The target was the N-terminal Rossmann domain of *Helicobacter pylori* ketol-acid reductoisomerase, an enzyme of branched-chain amino acid synthesis. The site consisted mostly of loops, with contributions from helices and strands.

Target sequence: LPVYYDKDIDLGVIQSLQVGIIGYGAQGEAQALNLRDSKVKVRIGLYQGSLSVSKAKKEGFEVLGVKELVQQSDVIMALLPDELHKEVLEKEVIPFLKEGQIVGFAHGFSVHFNQVVLPKGVGAILVAPKGPGSALREEYLKNRGLYHLIAIEQESSKNNAKAVALSYAKAMGGGRMGVLKT

Starting 93-residue minibinder: NLAKFIFSQLEDILFDLLYLFSKLLFKTQDAIESGEDPKKTARDMAAANELKSYLDILIDLLEKYKDTGDEKYAKQFLKYAKKFSELYLKAIQ

This is the structural model for those sequences.
């Protein structure tokens, strides 16, 4: 597989875009914190839920409803439990997507695409840290990083999906260890 | 088709080995930073470096299998994956 390191990746690509993360579990928190520490603009999308909303706000993130987040983001990372993934995507994400946006996933890439169809002109990427959210955050803070896997399933009509996936992975610390493209 | 299925299985193996390597590497680096048992951590770092060289070979063989479909690369991949696993098990004992 092609392997990319920090020297091979333009961090400015993701820094120039607005990122929205749907979900604030262990993975969502770790990604949001690493992205922000890498100077990426990040907002969190959640349903009105007391614990996840409160935690994200305490950590300094702007929290929006999922529809508002999708409408205000260039890149949307869907970090939802698998059992809710299809319903939330079909009801709260896909109807509000516009050409040029990119939707990303952290795992279950083939399952998500086999069950959900994204509009033409919307990019679809996988950015998968190879470890749990706690390790993703802890290694970032130690100036290390996890291996990341990226894949491009669909091109955006406006943004280069490969460049965005690489830049996103670098912003999470992946370029310190290696970003593998499949 | 069969070639794509075999490729996906080899990828899954590689990703598991990447995870195992990362855990050993990070544990060893943390132990070095703390100053814990320098002789043991020197041996563990040497093992981690050798494991990394096997990962680099596996990554290359997987690319060659993807580009050619030649079964010899899949067989070589499994051979080196076994060598990695044997060294890893020895290193964590």
């Amino acid at each position: 597989l092609p392997v990319y390191y920090d020297k091979d990746i333009d961090l400015g690509v993701i820094q120039s875009l607005q990122v929205g993360i749907i979900g604030y579990g262990a993975q969502g928190e770790a990604q949001a914190l690493n992205l922000r520490d890498s100077k990426v603009k990040v907002r969190i999308g959640l349903y009105q839920g007391s614990l996840s909303v409160s935690k994200a706000k305490k950590e300094g993130f702007e929290v929006l409803g999922v529809k508002e987040l999708v409408q205000q983001s260039d890149v949307i990372m869907a970090l939802l439990p698998d059992e809710l993934h299809k319903e939330v995507l079909e009801k709260e994400v896909i109807p509000f997507l516009k050409e040029g946006q990119i939707v990303g996933f952290a795992h279950g890439f083939s399952v998500h695409f086999n069950q959900v169809v994204l509009p033409k002109g919307v990019g679809a990427i996988l950015v998968a840290p190879k470890g749990p959210g706690s390790a993703l955050r802890e290694e970032y803070l130690k100036n290390r990083g996890l291996y990341h896997l990226i894949a491009i399933e669909q091109e955006s009509s406006k943004n280069n999906a490969k460049a965005v996936a690489l830049s996103y992975a670098k912003a999470m610390g992946g370029g310190r260890m290696g970003v593998l493209k499949t | 088709n069969l070639a794509k299925f075999i490729f996906s299985q080899l990828e899954d193996i590689l990703f598991d080995l990447l995870y195992l390597f990362s855990k050993l590497l990070f544990k060893t680096q943390d132990a070095i930073e703390s100053g814990e048992d320098p002789k043991k951590t020197a041996r563990d770092m040497a093992a981690a470096n050798e494991l990394k060289s096997y990962l680099d070979i596996l990554i290359d063989l997987l690319e060659k299998y993807k580009d050619t479909g030649d079964e010899k690369y899949a067989k070589q991949f499994l051979k080196y994956a076994k060598k990695f696993s044997e060294l890893y098990l020895k290193a964590i004992q």

Binder helix 1 lay against target residues between Lys130 and Leu149 and between Met177 and Thr182, while helix 2 met the target's N-terminal Leu1. All structures and binding effects described here were computed by a predictive model, not measured in a laboratory.

## Step 1: Positions 26, 55 and 59

Together, p.Phe26Asn, p.Leu55Met and p.Ile59Val came out far behind the starting design in the prediction and were dropped. Binder Phe26 had rested against target Glu139, Arg144, Leu146 and Met177, and binder Ile59 against target Leu1, Val3 and Leu180; binder Leu55 made little contact. The variant could not be placed reliably, so lost hydrophobic surface was only a plausible cause.

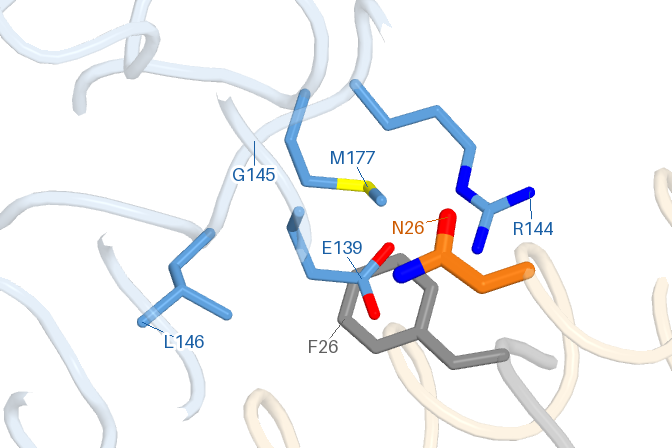
Binder p.Phe26Asn near target Glu139, Arg144 and Met177, with the old side chain gray, the new one orange and target residues blue. These views use one predicted model apiece and draw its polar contacts as dashes; some don't hold up in repeat predictions, and the text doesn't count them.

## Step 2: Position 52

The substitution p.Lys52Phe was predicted to be severely damaging, and the starting design remained the current lead. Binder Lys52 had only grazed target Tyr5 and Tyr147. Those slight contacts did not explain the result, and no dependable complex was obtained.

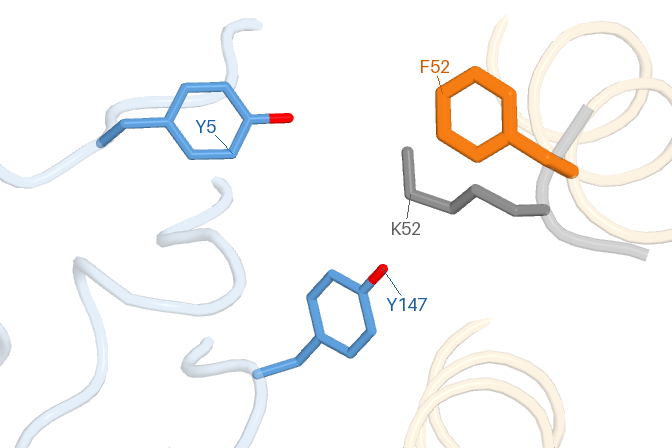
Binder p.Lys52Phe beside target Tyr5 and Tyr147.

## Step 3: Positions 11, 18 and 63

Combining p.Glu11Met, p.Leu18Val and p.Glu63Val was expected to reduce affinity greatly, and none was kept. Binder Glu11 had hydrogen-bonded to target Thr182, binder Leu18 had lain against target Tyr147 and Leu180, and binder Glu63 was peripheral. Valine may have been too short at position 18, but the binding geometry was uncertain and the effects inseparable.

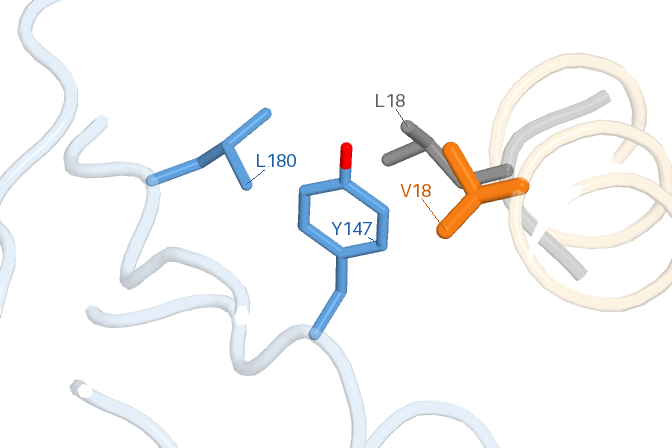
Binder p.Leu18Val with target Tyr147 and Leu180.

## Step 4: Position 63

On its own, p.Glu63Ser came out far ahead in the prediction and gave the new lead. Glutamate had only brushed target Leu1 and Pro2, whereas serine hydrogen-bonded to the Leu1 backbone. A short polar side chain probably suited close approach to this chain end.

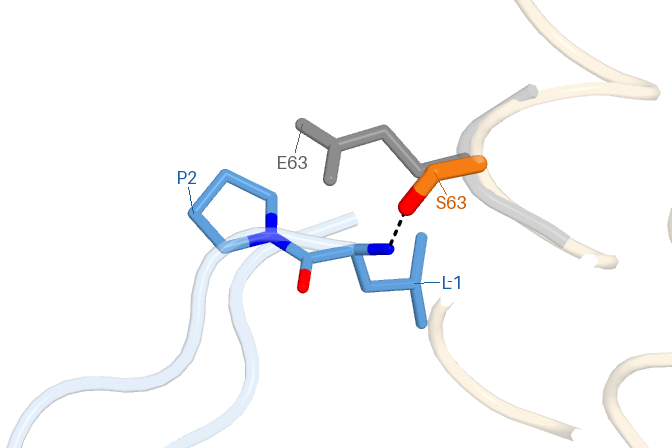
Binder p.Glu63Ser beside target Leu1 and Pro2.

## Step 5: Positions 26 and 30

The pair p.Phe26Tyr and p.Asp30Gln was predicted to be tolerated but brought no gain, leaving the lead unchanged. The tyrosine ring met target Ala135, Glu138 and Glu139, with a hydrogen bond to Glu138. Glutamine gave up the aspartate's salt bridges to target Lys142 and Arg144. These gains and losses may have cancelled.

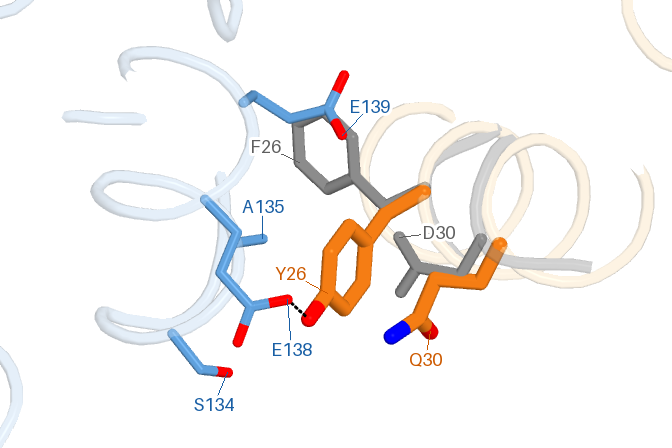
Binder p.Phe26Tyr and p.Asp30Gln near target Ala135, Glu138 and Glu139, with the old binder overlaid on the new pose.

## Step 6: Positions 22 and 26

A variant carrying p.Ser22Tyr and p.Phe26Arg was inferior by the score and was set aside. Unlike serine, binder Tyr22 made broad contact, including a hydrogen bond to target Glu139. Binder Arg26 formed salt bridges with target Glu138 and Glu139 but approached the positive Lys142 and Arg144, and binder Asp30 lost its bridge to Arg144. Repulsion may have outweighed the added contacts.

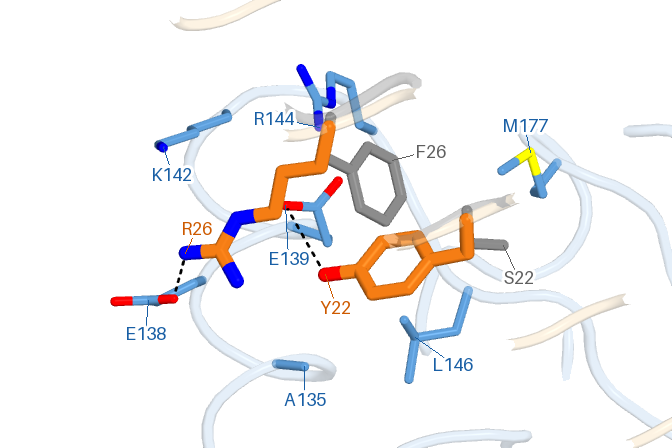
Binder p.Ser22Tyr and p.Phe26Arg among target Glu138, Glu139, Lys142 and Arg144.

## Step 7: Positions 15, 30 and 63

The set p.Phe15Glu, p.Asp30Tyr and p.Ser63Trp was predicted to be harmful and was not retained. Binder Glu15 added a salt bridge to target Lys130, which phenylalanine had simply rested on. However, binder Tyr30 lost both of the aspartate's bridges, and tryptophan replaced the hydrogen bond to target Leu1 with packing. One new ion pair apparently did not compensate.

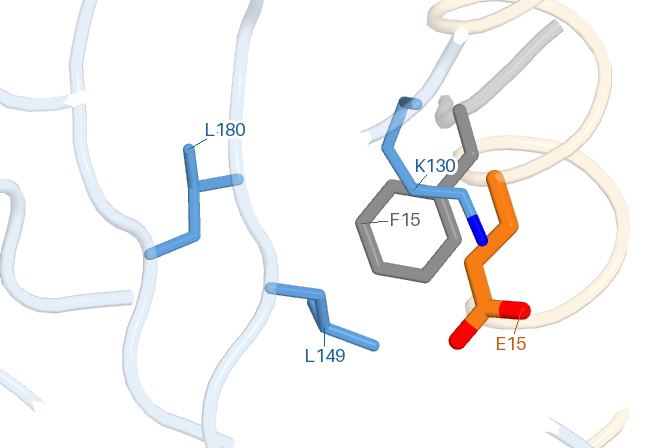
Binder p.Phe15Glu with target Lys130, Leu149 and Leu180.

## Step 8: Positions 29, 62 and 66

With p.Gln29Tyr, p.Leu62Glu and p.Lys66Glu, the design fell far behind in the prediction, so the step 4 lead stood. Binder Gln29 had hydrogen-bonded to target Arg144, binder Leu62 had leaned on target Leu1, and binder Lys66 had skimmed target Thr182. Placing a charge at a hydrophobic contact may have been costly, although no trustworthy structure emerged to show it.

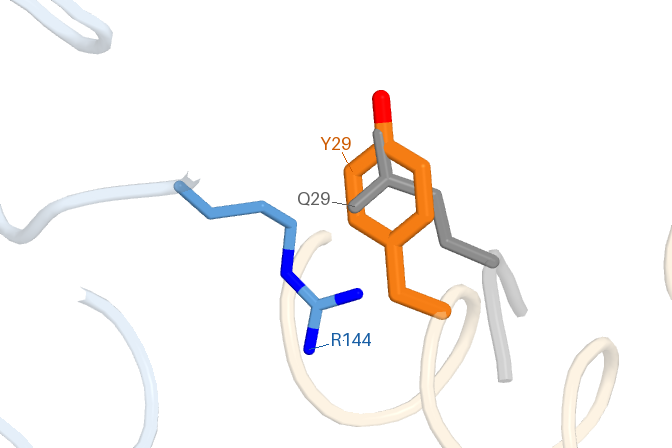
Binder p.Gln29Tyr beside target Arg144.

## Step 9: Positions 18 and 21

Jointly, p.Leu18Met and p.Phe21His were expected to enhance affinity, and both entered the lead. Old and new residues alike contacted target Tyr147, but histidine added a hydrogen bond. Binder Ser22 and Leu55 also settled against that ring, while binder Ile59 lost its backbone hydrogen bond to target Leu1. Fuller enclosure of Tyr147 may have explained the gain.

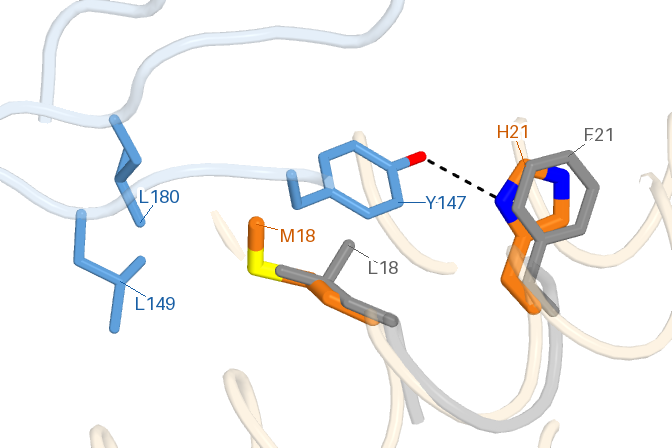
Binder p.Leu18Met and p.Phe21His with target Tyr147, Leu149 and Leu180.

## Step 10: Position 11

The substitution p.Glu11Ile was predicted to be advantageous and was carried forward. Packing against target Thr182 replaced a hydrogen bond to it, and binder Phe7 gained contact with target Leu1. Isoleucine may have avoided the cost of stripping water from a charged group.

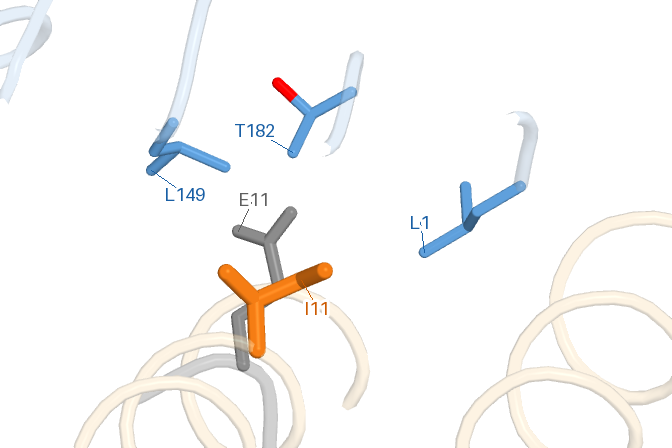
Binder p.Glu11Ile near target Leu1, Leu149 and Thr182.

## Step 11: Position 21

By the score, p.His21Tyr was inferior to the current lead, which kept histidine. Tyrosine still touched target Tyr147 but made no hydrogen bond, and binder Phe7, Ile11 and Ser22 lost packing contacts. The longer side chain may have displaced helix 1.

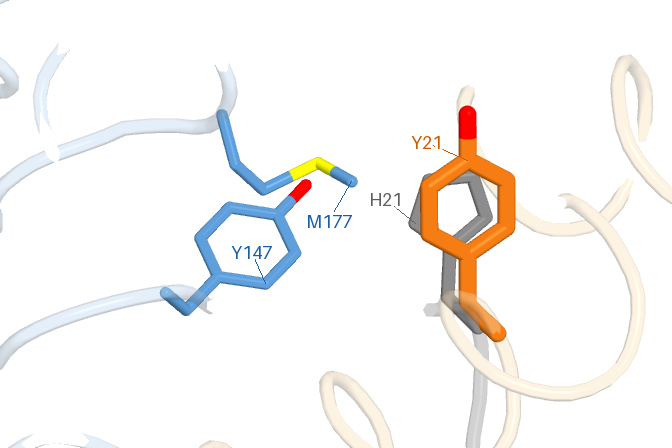
Binder p.His21Tyr beside target Tyr147 and Met177.

## Step 12: Positions 15, 62 and 86

The combination of p.Phe15Gly, p.Leu62Ala and p.Glu86Lys was predicted to be helpful and became the current lead. Glycine surrendered the ring's packing against target Ala128, Lys130, Tyr147, His148 and Leu149, while binder Met18 gained contact with Leu149. Alanine scarcely reached target Leu1, and binder position 86 stayed outside the interface. Less bulk may have eased the fit, but the contacts, mostly losses, gave no clear explanation.

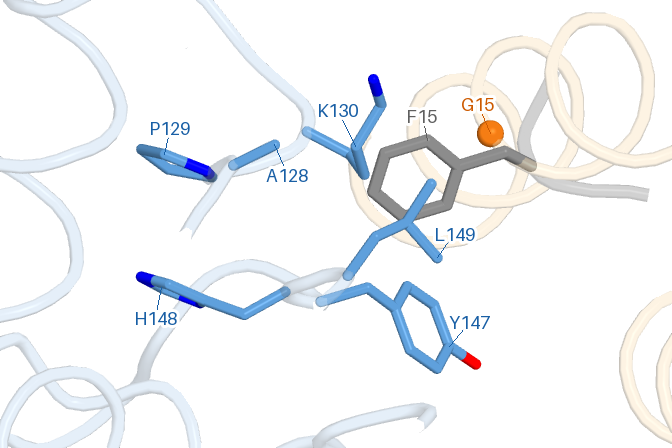
Binder p.Phe15Gly with target Ala128, Lys130, Tyr147 and Leu149.

## Step 13: Positions 21, 39 and 89

Introducing p.His21Phe, p.Lys39Glu and p.Leu89Lys was predicted to be harmless but no improvement, and the lead was retained. Phenylalanine lost the hydrogen bond to target Tyr147 yet lay against both it and target Met177, suggesting that packing could replace that bond. Neither of the other positions made lasting target contact.

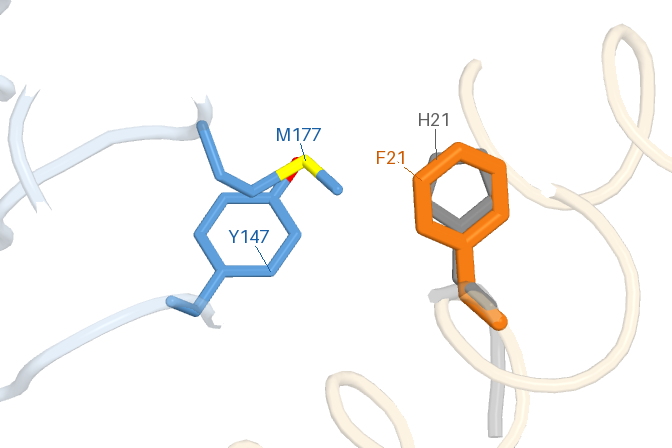
Binder p.His21Phe beside target Tyr147 and Met177.

## Step 14: Positions 15, 66 and 92

The variant with p.Gly15Phe, p.Lys66Glu and p.Ile92Thr came out behind in the prediction and was not adopted. Binder Phe15 regained its contacts, but binder Met18 lost target Leu149 and binder Leu55 lost target Tyr147. Binder position 66 remained marginal and position 92 outside the interface. Crowding at position 15 would agree with step 12, although neither step isolated it.

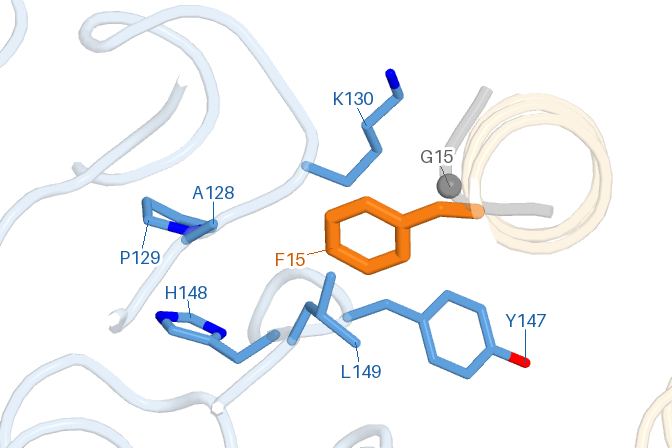
Binder p.Gly15Phe with target Ala128, Lys130, Tyr147 and Leu149.

## Overall result

The step 12 design ranked best, far ahead of the start, with a confidently predicted interface. It carried p.Glu11Ile, p.Phe15Gly, p.Leu18Met, p.Phe21His, p.Leu62Ala, p.Glu63Ser and p.Glu86Lys.

Final sequence: NLAKFIFSQLIDILGDLMYLHSKLLFKTQDAIESGEDPKKTARDMAAANELKSYLDILIDLASKYKDTGDEKYAKQFLKYAKKFSKLYLKAIQ

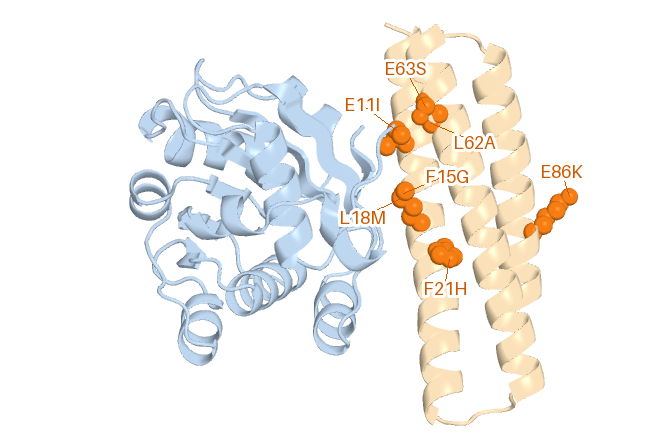
The final complex, with the target pale blue, the binder pale orange and side chains differing from the start as orange spheres.

The predictions favored a small hydrogen-bonding residue at binder position 63, facing the target Leu1 backbone, and an aliphatic one at 11, facing target Thr182; both were tested singly. Around target Tyr147, they favored flexible, hydrophobic Met18 and histidine or phenylalanine at binder position 21. Small residues at binder positions 15 and 62 were supported only in combination. The best design also kept aromatic Tyr19 on the target's Lys130–Pro132 loop, hydrophobic Leu25 and Phe26 on target Met177, polar Gln29 on target Arg144, and acidic Asp30 bridging target Lys142 and Arg144.

In the binder, the predictions disfavored tyrosine at 21 and phenylalanine at 52. Less certainly, because they were tested in combination, they also disfavored asparagine or arginine at 26, valine at 18, glutamate at 62 or 66, and hydrophobic residues at 63.